# Side-chain changes in a minibinder against an archaeal IrrE N-terminal-like domain-containing protein

The target, an archaeal IrrE N-terminal-like domain-containing protein or possibly one domain of it, has the sequence: MTISEIKKGVKRTLLAGTIAYSTLFATDILSNYALEEIKSQRELEEIVHEEATTLGMDPEIIKCELLNELAGESIYGGDLKNQYIYIGGLLANRKIVRHELYHIYDKHCDHDTKTKAELNYWFIEEPKAIIYSLTGLKL

The starting minibinder, of 76 residues, has the sequence: DEERELVERIAKIYERAVKKLEEESEDNPAAAFLLSLLEAAFSPLAERFKQGKGISVSYLKRYEFIFKLADFFASL

The predicted pose of the binder on its target:
Amino acid sequence: MTISEIKKGVKRTLLAGTIAYSTLFATDILSNYALEEIKSQRELEEIVHEEATTLGMDPEIIKCELLNELAGESIYGGDLKNQYIYIGGLLANRKIVRHELYHIYDKHCDHDTKTKAELNYWFIEEPKAIIYSLTGLKL
Amino acid sequence: DEERELVERIAKIYERAVKKLEEESEDNPAAAFLLSLLEAAFSPLAERFKQGKGISVSYLKRYEFIFKLADFFASL
């Protein structure tokens, strides 16, 4: 196998990986168009309670806020009594709630609370949360 | 501001990736497919800005990540 053949094989592998990640992220983004918008703080609280219960989490420690901007965030700390979810914008929906709850469930670190490489976030934590939000699979 | 700077950076990466992929797509169906995915992903972002609505920095970073991956591929 020549160096040229090795470089071609590496390029094909990187292409396949890029397409897989892009398809996953595009599916995640585009699916928001098909989902029912959360319209009130009360509705958000009900959905968070339901989805946290489904994950086996204590819904009483999950706090959430419906924002006027497009947002999907969770704040997690190992010693925090409460966990926080911020959901907002025209794309606020149950899938985004599932996504953010999974970050808490699987103990994905907030960059501010624990120093982790961004590679772990983008290649492991985020894909896991996307897959759970779309399919219910816990990887 | 931080939102504007990030949006401008995302648009630059997007334009660069699309240009490269268009050139490659004539001979590469996978490049044509990736181009279609990028266009589909960009459309909701563009619509949000037309409406004058804010977008969180954390959500914008998802677009930046996707477009950086595509630009990296197109540079090989």

The site follows a largely hydrophobic helical stretch of the target from K11 to Y33. It also includes aromatic W122 and F123, acidic D28 and E126, and loop residues such as A71, L90 and L91. The binder meets it mainly through helices 2 and 3.

All structures and binding outcomes here are computed predictions, and none comes from an assay. Each design modifies the best so far, called the incumbent, which is initially the starting minibinder.

## Design 1: Y63→F, L69→I and F73→G

On binder helix 3, Y63 touches target I29, L69 touches target Y21, and F73 lies against target K11 and L15. Changing all three leaves the design about level with the incumbent in silico, and it is not adopted. Binder F63 retains its partner and I69 adds target T18, while G73 makes little contact. Neither the hydroxyl at 63 nor the ring at 73 seems essential here.

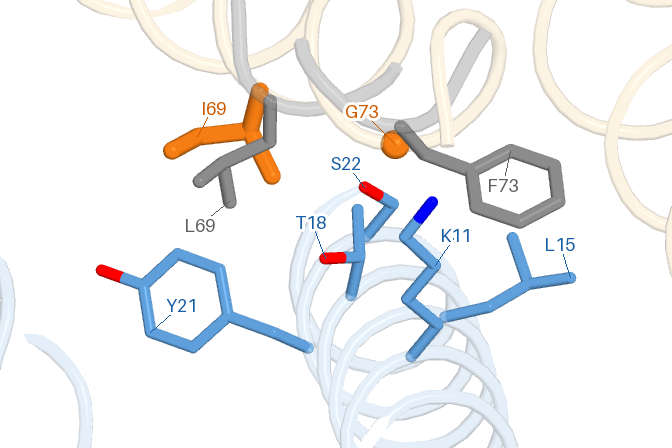
Binder changes L69→I and F73→G, with old side chains in gray, new in orange, and target K11, L15, T18, Y21 and S22 in blue. Dashes in these pictures mark polar contacts in a single prediction; the discussion ignores those that don't recur across predictions.

## Design 2: A40→I and L69→V

Binder A40, on helix 2, grazes target L30, while binder L69 rests on target Y21. The changed design underperforms the incumbent in silico by a wide margin and has no reliable placement on the target. Isoleucine may crowd the interface, or valine may reach too little of it, but the effects cannot be separated.

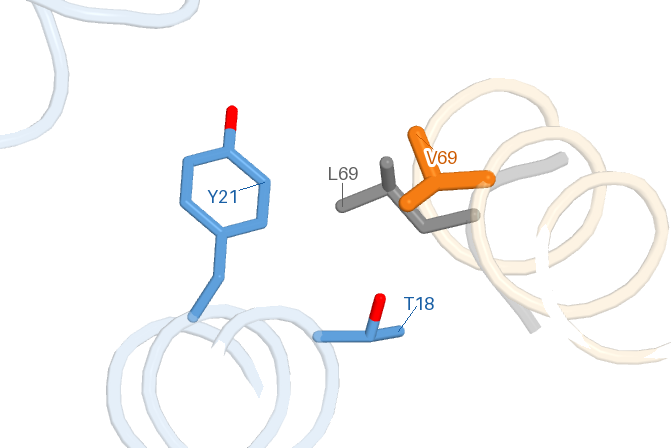
Binder L69→V beside target T18 and Y21.

## Design 3: K53→R and R62→I

Binder loop residue K53 has no consistent partner, whereas R62 on helix 3 forms salt bridges with target D28 and E126, hydrogen-bonds to H99 and lies against W122. In silico, this pair of changes greatly underperforms the incumbent. No dependable complex emerges. A short, nonpolar side chain plausibly leaves these polar target groups unsatisfied, although the loop change may contribute.

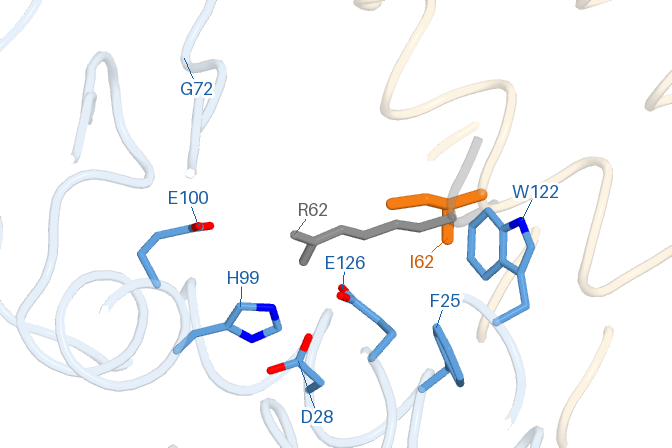
Binder R62→I among target D28, H99, W122 and E126.

## Design 4: L37→E and F73→L

Binder L37, on helix 2, covers target S22 and T23, and binder F73 contacts target K11 and L15. Their joint replacement severely underperforms the incumbent in silico, leaving the binding mode unresolved. Since design 1 tolerates glycine at 73, the likelier cause is the cost of burying a carboxylate at 37.

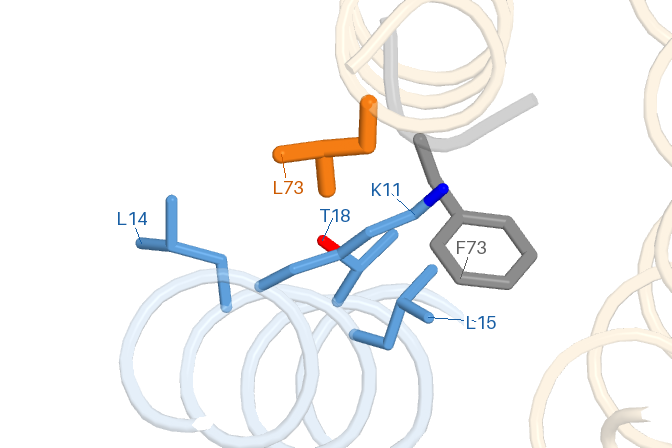
Binder F73→L near target K11, L14, L15 and T18.

## Design 5: I66→F

Binder I66, midway along helix 3, contacts target F25. With phenylalanine there, the design far outperforms the incumbent in silico and replaces it. The ring spans target S22, F25, A26 and I29, and probably fills space beside the small serine and alanine that isoleucine leaves open. Elsewhere, binder Y63 gains a hydrogen bond to target Y33, while binder E24 loses its salt bridge to target K11.

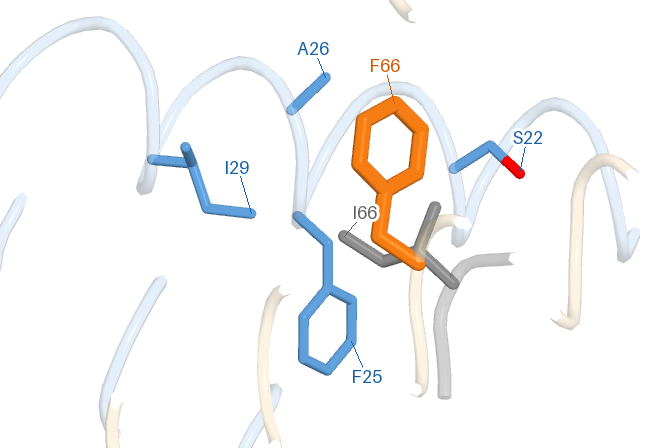
Binder I66→F with target S22, F25, A26 and I29.

## Design 6: G54→N, Y59→F and L76→Q

Binder loop residue G54 skims target A71. Binder Y59, on helix 3, contacts target I29 and L91 and hydrogen-bonds to the I29 backbone. The binder's terminal L76 touches target L14 and L15, with a backbone hydrogen bond to K11. The combination outperforms the incumbent in silico, and all three changes are carried forward.

Binder F59 now nestles among target I29, N32, Y33, L90 and L91, N54 reaches target G72, and Q76 keeps the backbone bond. A plain phenyl ring may suit the mostly nonpolar surroundings of 59, but no single change can be credited.

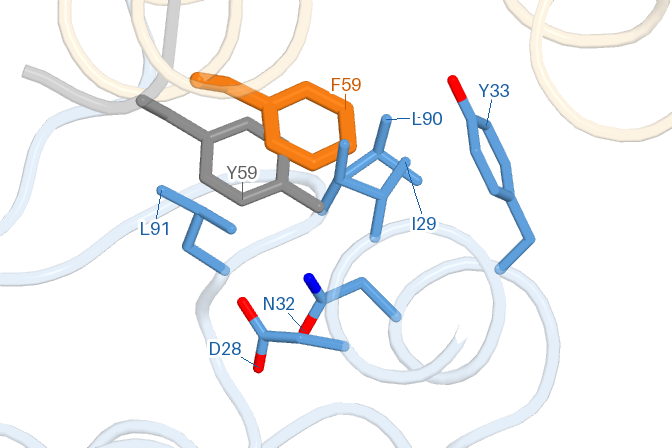
Binder Y59→F amid target I29, N32, Y33, L90 and L91.

## Design 7: A30→P and F66→V

Binder A30, early in helix 2, only brushes target I19, while binder F66 contacts target S22, A26 and I29. The result underperforms the incumbent heavily in silico. Binder P30 remains peripheral, and V66 touches only target F25. Losing the ring's coverage is a likely explanation, though proline could also disturb its helix.

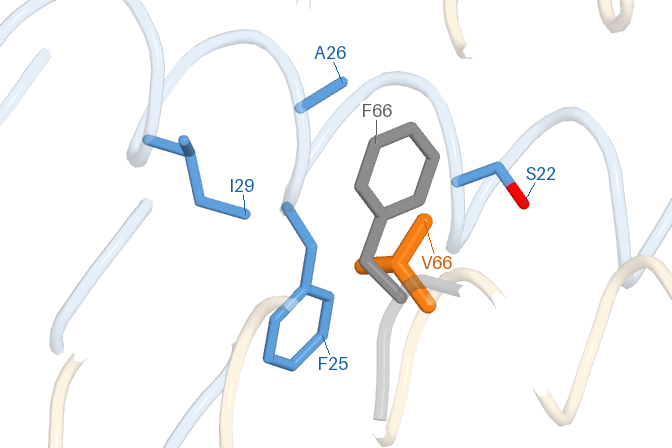
Binder F66→V opposite target S22, F25, A26 and I29.

## Design 8: L45→K and F65→L

Binder L45, on helix 2, has marginal contact with target Y33, and F65, on helix 3, sits among target F25, W122 and F123. This design underperforms the incumbent sharply in silico, with no trustworthy bound arrangement. Leucine may fit the aromatic cluster poorly, and lysine may weaken the binder's own packing.

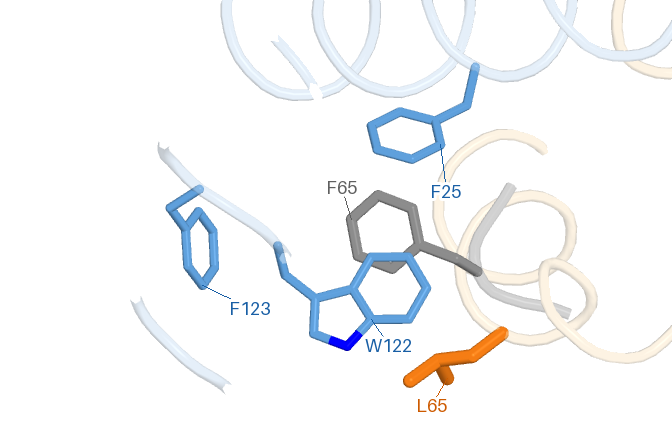
Binder F65→L beside target F25, W122 and F123.

## Design 9: R62→K and F73→M

Binder R62 pairs with target D28 and E126 and touches I29 and W122, while binder F73 meets target L15 and I19. The changed design underperforms the incumbent in silico. Binder K62 preserves both salt bridges but loses target W122, and M73 shifts to target L14 and T18. Charge alone appears insufficient to preserve performance, although either change could be responsible.

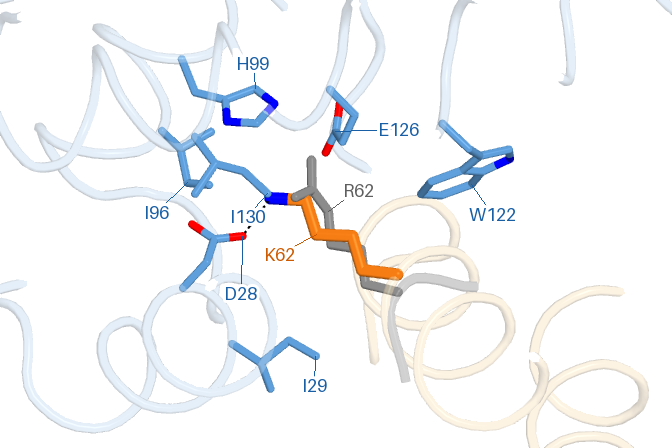
Binder R62→K with target D28, I29, W122 and E126.

## Design 10: P44→V, F59→Y and R62→Q

Binder P44, on helix 2, touches target Y33. Binder F59 lies between the target's helix and its L90 and L91, and binder R62 bridges the two target acids. In silico, the incumbent far outperforms this triple change. Binder V44 adds target I29, but Y59 contacts only target A71 and L91, and Q62 trades the salt bridges for a hydrogen bond to target E126. Reduced packing at 59 may explain part of the decline.

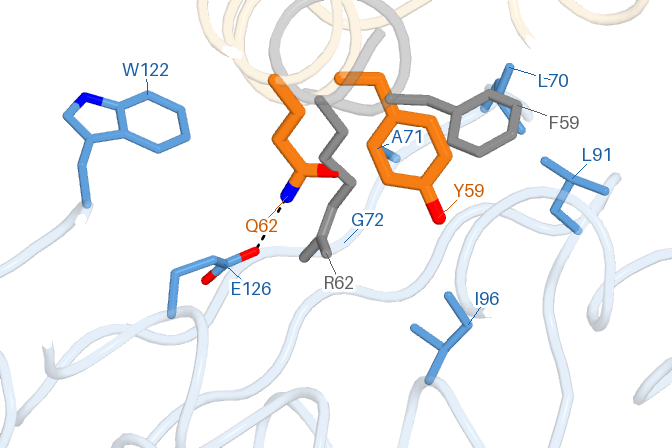
Binder R62→Q and F59→Y near target A71, L91, W122 and E126.

## Design 11: P44→A, F59→E and F72→E

Binder P44 and F59 both contact target Y33, the latter also reaching I29, N32, L90 and L91. Binder F72, late in helix 3, scarcely meets target T18. The design greatly underperforms the incumbent in silico and cannot be placed with confidence. Two new carboxylates facing largely nonpolar surface are the probable liability.

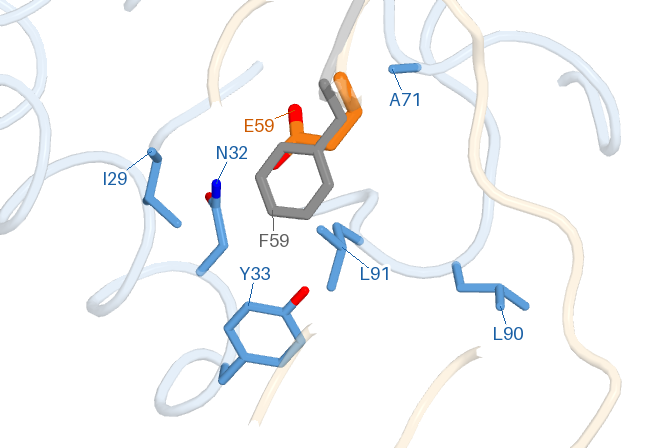
Binder F59→E among target I29, Y33, L90 and L91.

## Design 12: V18→S

Binder V18, on helix 1, has no persistent contact with the target. The serine variant performs about on a par with the incumbent in silico and is not retained. Serine likewise finds no steady partner, which presumably explains the indifference.

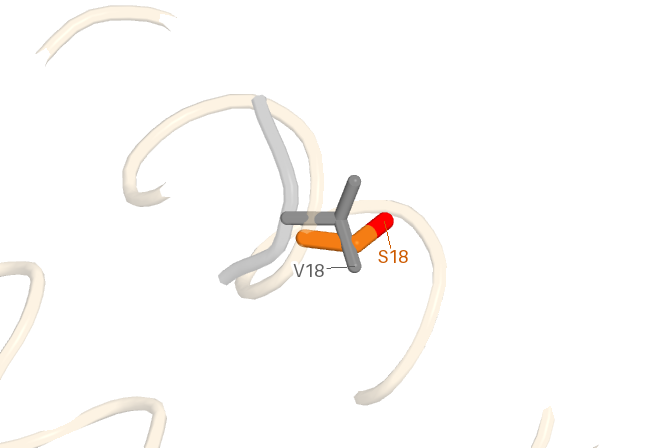
Binder V18→S, with no target residue near enough to draw.

## Design 13: P44→A and R62→H

Binder P44 rests on target Y33, and binder R62 combines salt bridges to target D28 and E126 with packing against I29 and W122. Together these changes outperform the incumbent in silico, and the design takes its place.

Binder A44 keeps target Y33. Binder H62 lies against target I29, W122 and E126 and hydrogen-bonds to the last, so the salt bridges are dispensable in this setting. Histidine may offer a useful mix of flat packing surface and polarity, while alanine may regularize helix 2 by restoring a backbone NH. Their separate contributions are unknown.

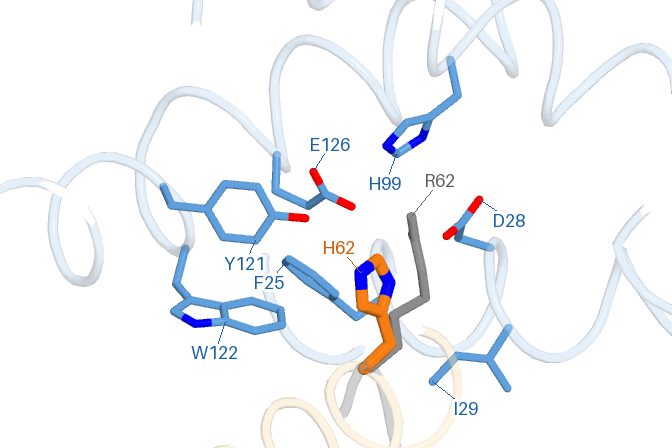
Binder R62→H with target D28, I29, W122 and E126.

## Design 14: Y63→G

Binder Y63 leans on target I29 and hydrogen-bonds to target Y33. With glycine here, the design severely underperforms the incumbent in silico and yields no reliable complex. Given the tolerance of phenylalanine in design 1, lost ring packing or a destabilized helix seems a likelier cause than the missing hydroxyl.

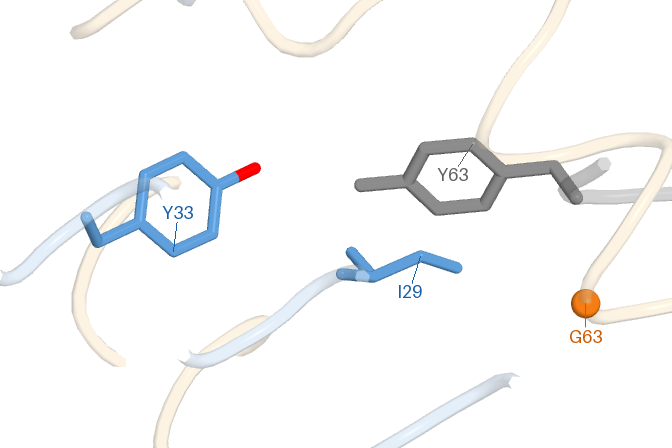
Binder Y63→G beside target I29 and Y33.

## Design 15: F66→Y

This change adds a hydroxyl to the binder ring that covers target S22, A26 and I29. In silico, the design underperforms the incumbent by a large margin. Binder Y66 keeps those partners and adds target F25, while binder Q76 loses its backbone bond to target K11. The local contacts do not explain the drop, though burying the hydroxyl may be costly.

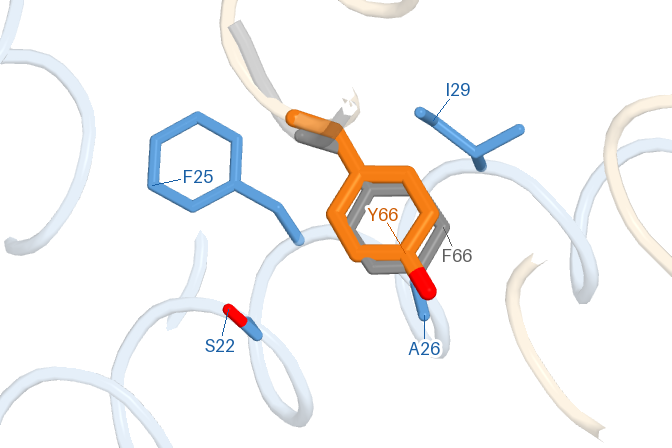
Binder F66→Y facing target S22, F25, A26 and I29.

## Design 16: F66→W

A larger indole replaces the same binder ring over target S22, A26 and I29. The incumbent greatly outperforms this variant in silico. Binder W66 retains those contacts, adds target F25 and hydrogen-bonds to target S22. However, binder F33, A40 and K61 lose target T23, L30 and W122, respectively, as other contacts form, suggesting that the extra bulk shifts the interface.

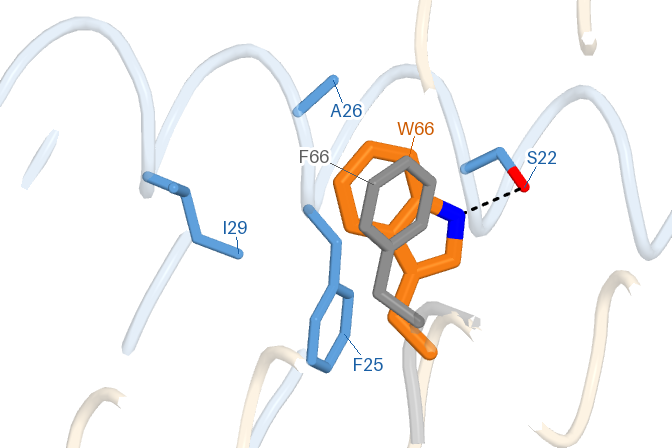
Binder F66→W alongside target S22, F25, A26 and I29.

## Design 17: F66→E and L69→H

Binder F66 covers target S22, A26 and I29, and binder L69, a turn away, touches target Y21 and S22. The polar pair heavily underperforms the incumbent in silico. Binder E66 hydrogen-bonds to target S22 but loses A26, and binder H69 contacts target T18 and Y21. The new bond probably cannot repay the cost of removing these side chains from water.

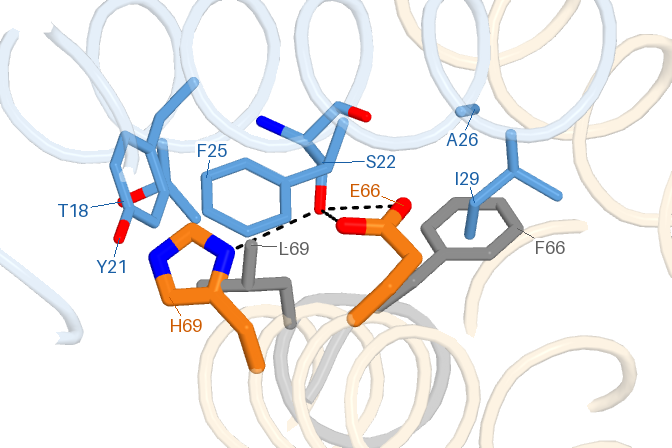
Binder F66→E and L69→H with target T18, Y21, S22, F25, A26 and I29.

## The final design: P44→A, G54→N, Y59→F, R62→H, I66→F and L76→Q

Design 13 is the best overall. It far outperforms the starting minibinder in silico, and its interface is predicted with confidence.

Its sequence is: DEERELVERIAKIYERAVKKLEEESEDNPAAAFLLSLLEAAFSALAERFKQGKNISVSFLKHYEFFFKLADFFASQ

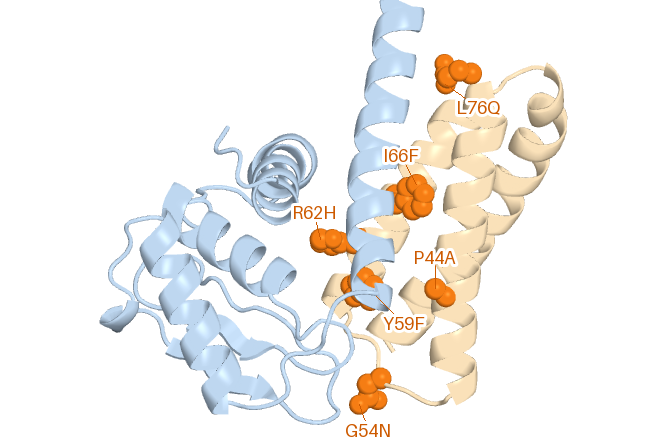
The final complex, with the target pale blue, the binder pale orange and side chains that differ from the start as orange spheres.

## What the predictions favor against this target

The predictions favor an aromatic face on binder helix 3. The clearest preference is phenylalanine at 66, over target S22, A26 and I29, where isoleucine, tyrosine and tryptophan each do much worse. Position 63 appears to need a ring against target I29. Combined changes suggest, less directly, phenylalanine at 59 beside target Y33, L90 and L91, and at 65 among target F25, W122 and F123. At 62, the favored side chains both lie against target W122 and make a polar contact with E126. Histidine, introduced together with alanine at 44, fares best.

Nonpolar binder residues F33, L37, A40, A44, L69 and F72 extend the contact along the target helix, while positions 18 and 73 seem more permissive. The predictions disfavor designs that put glutamate on this hydrophobic face, remove its central rings or enlarge the ring at 66, even when a new hydrogen bond results.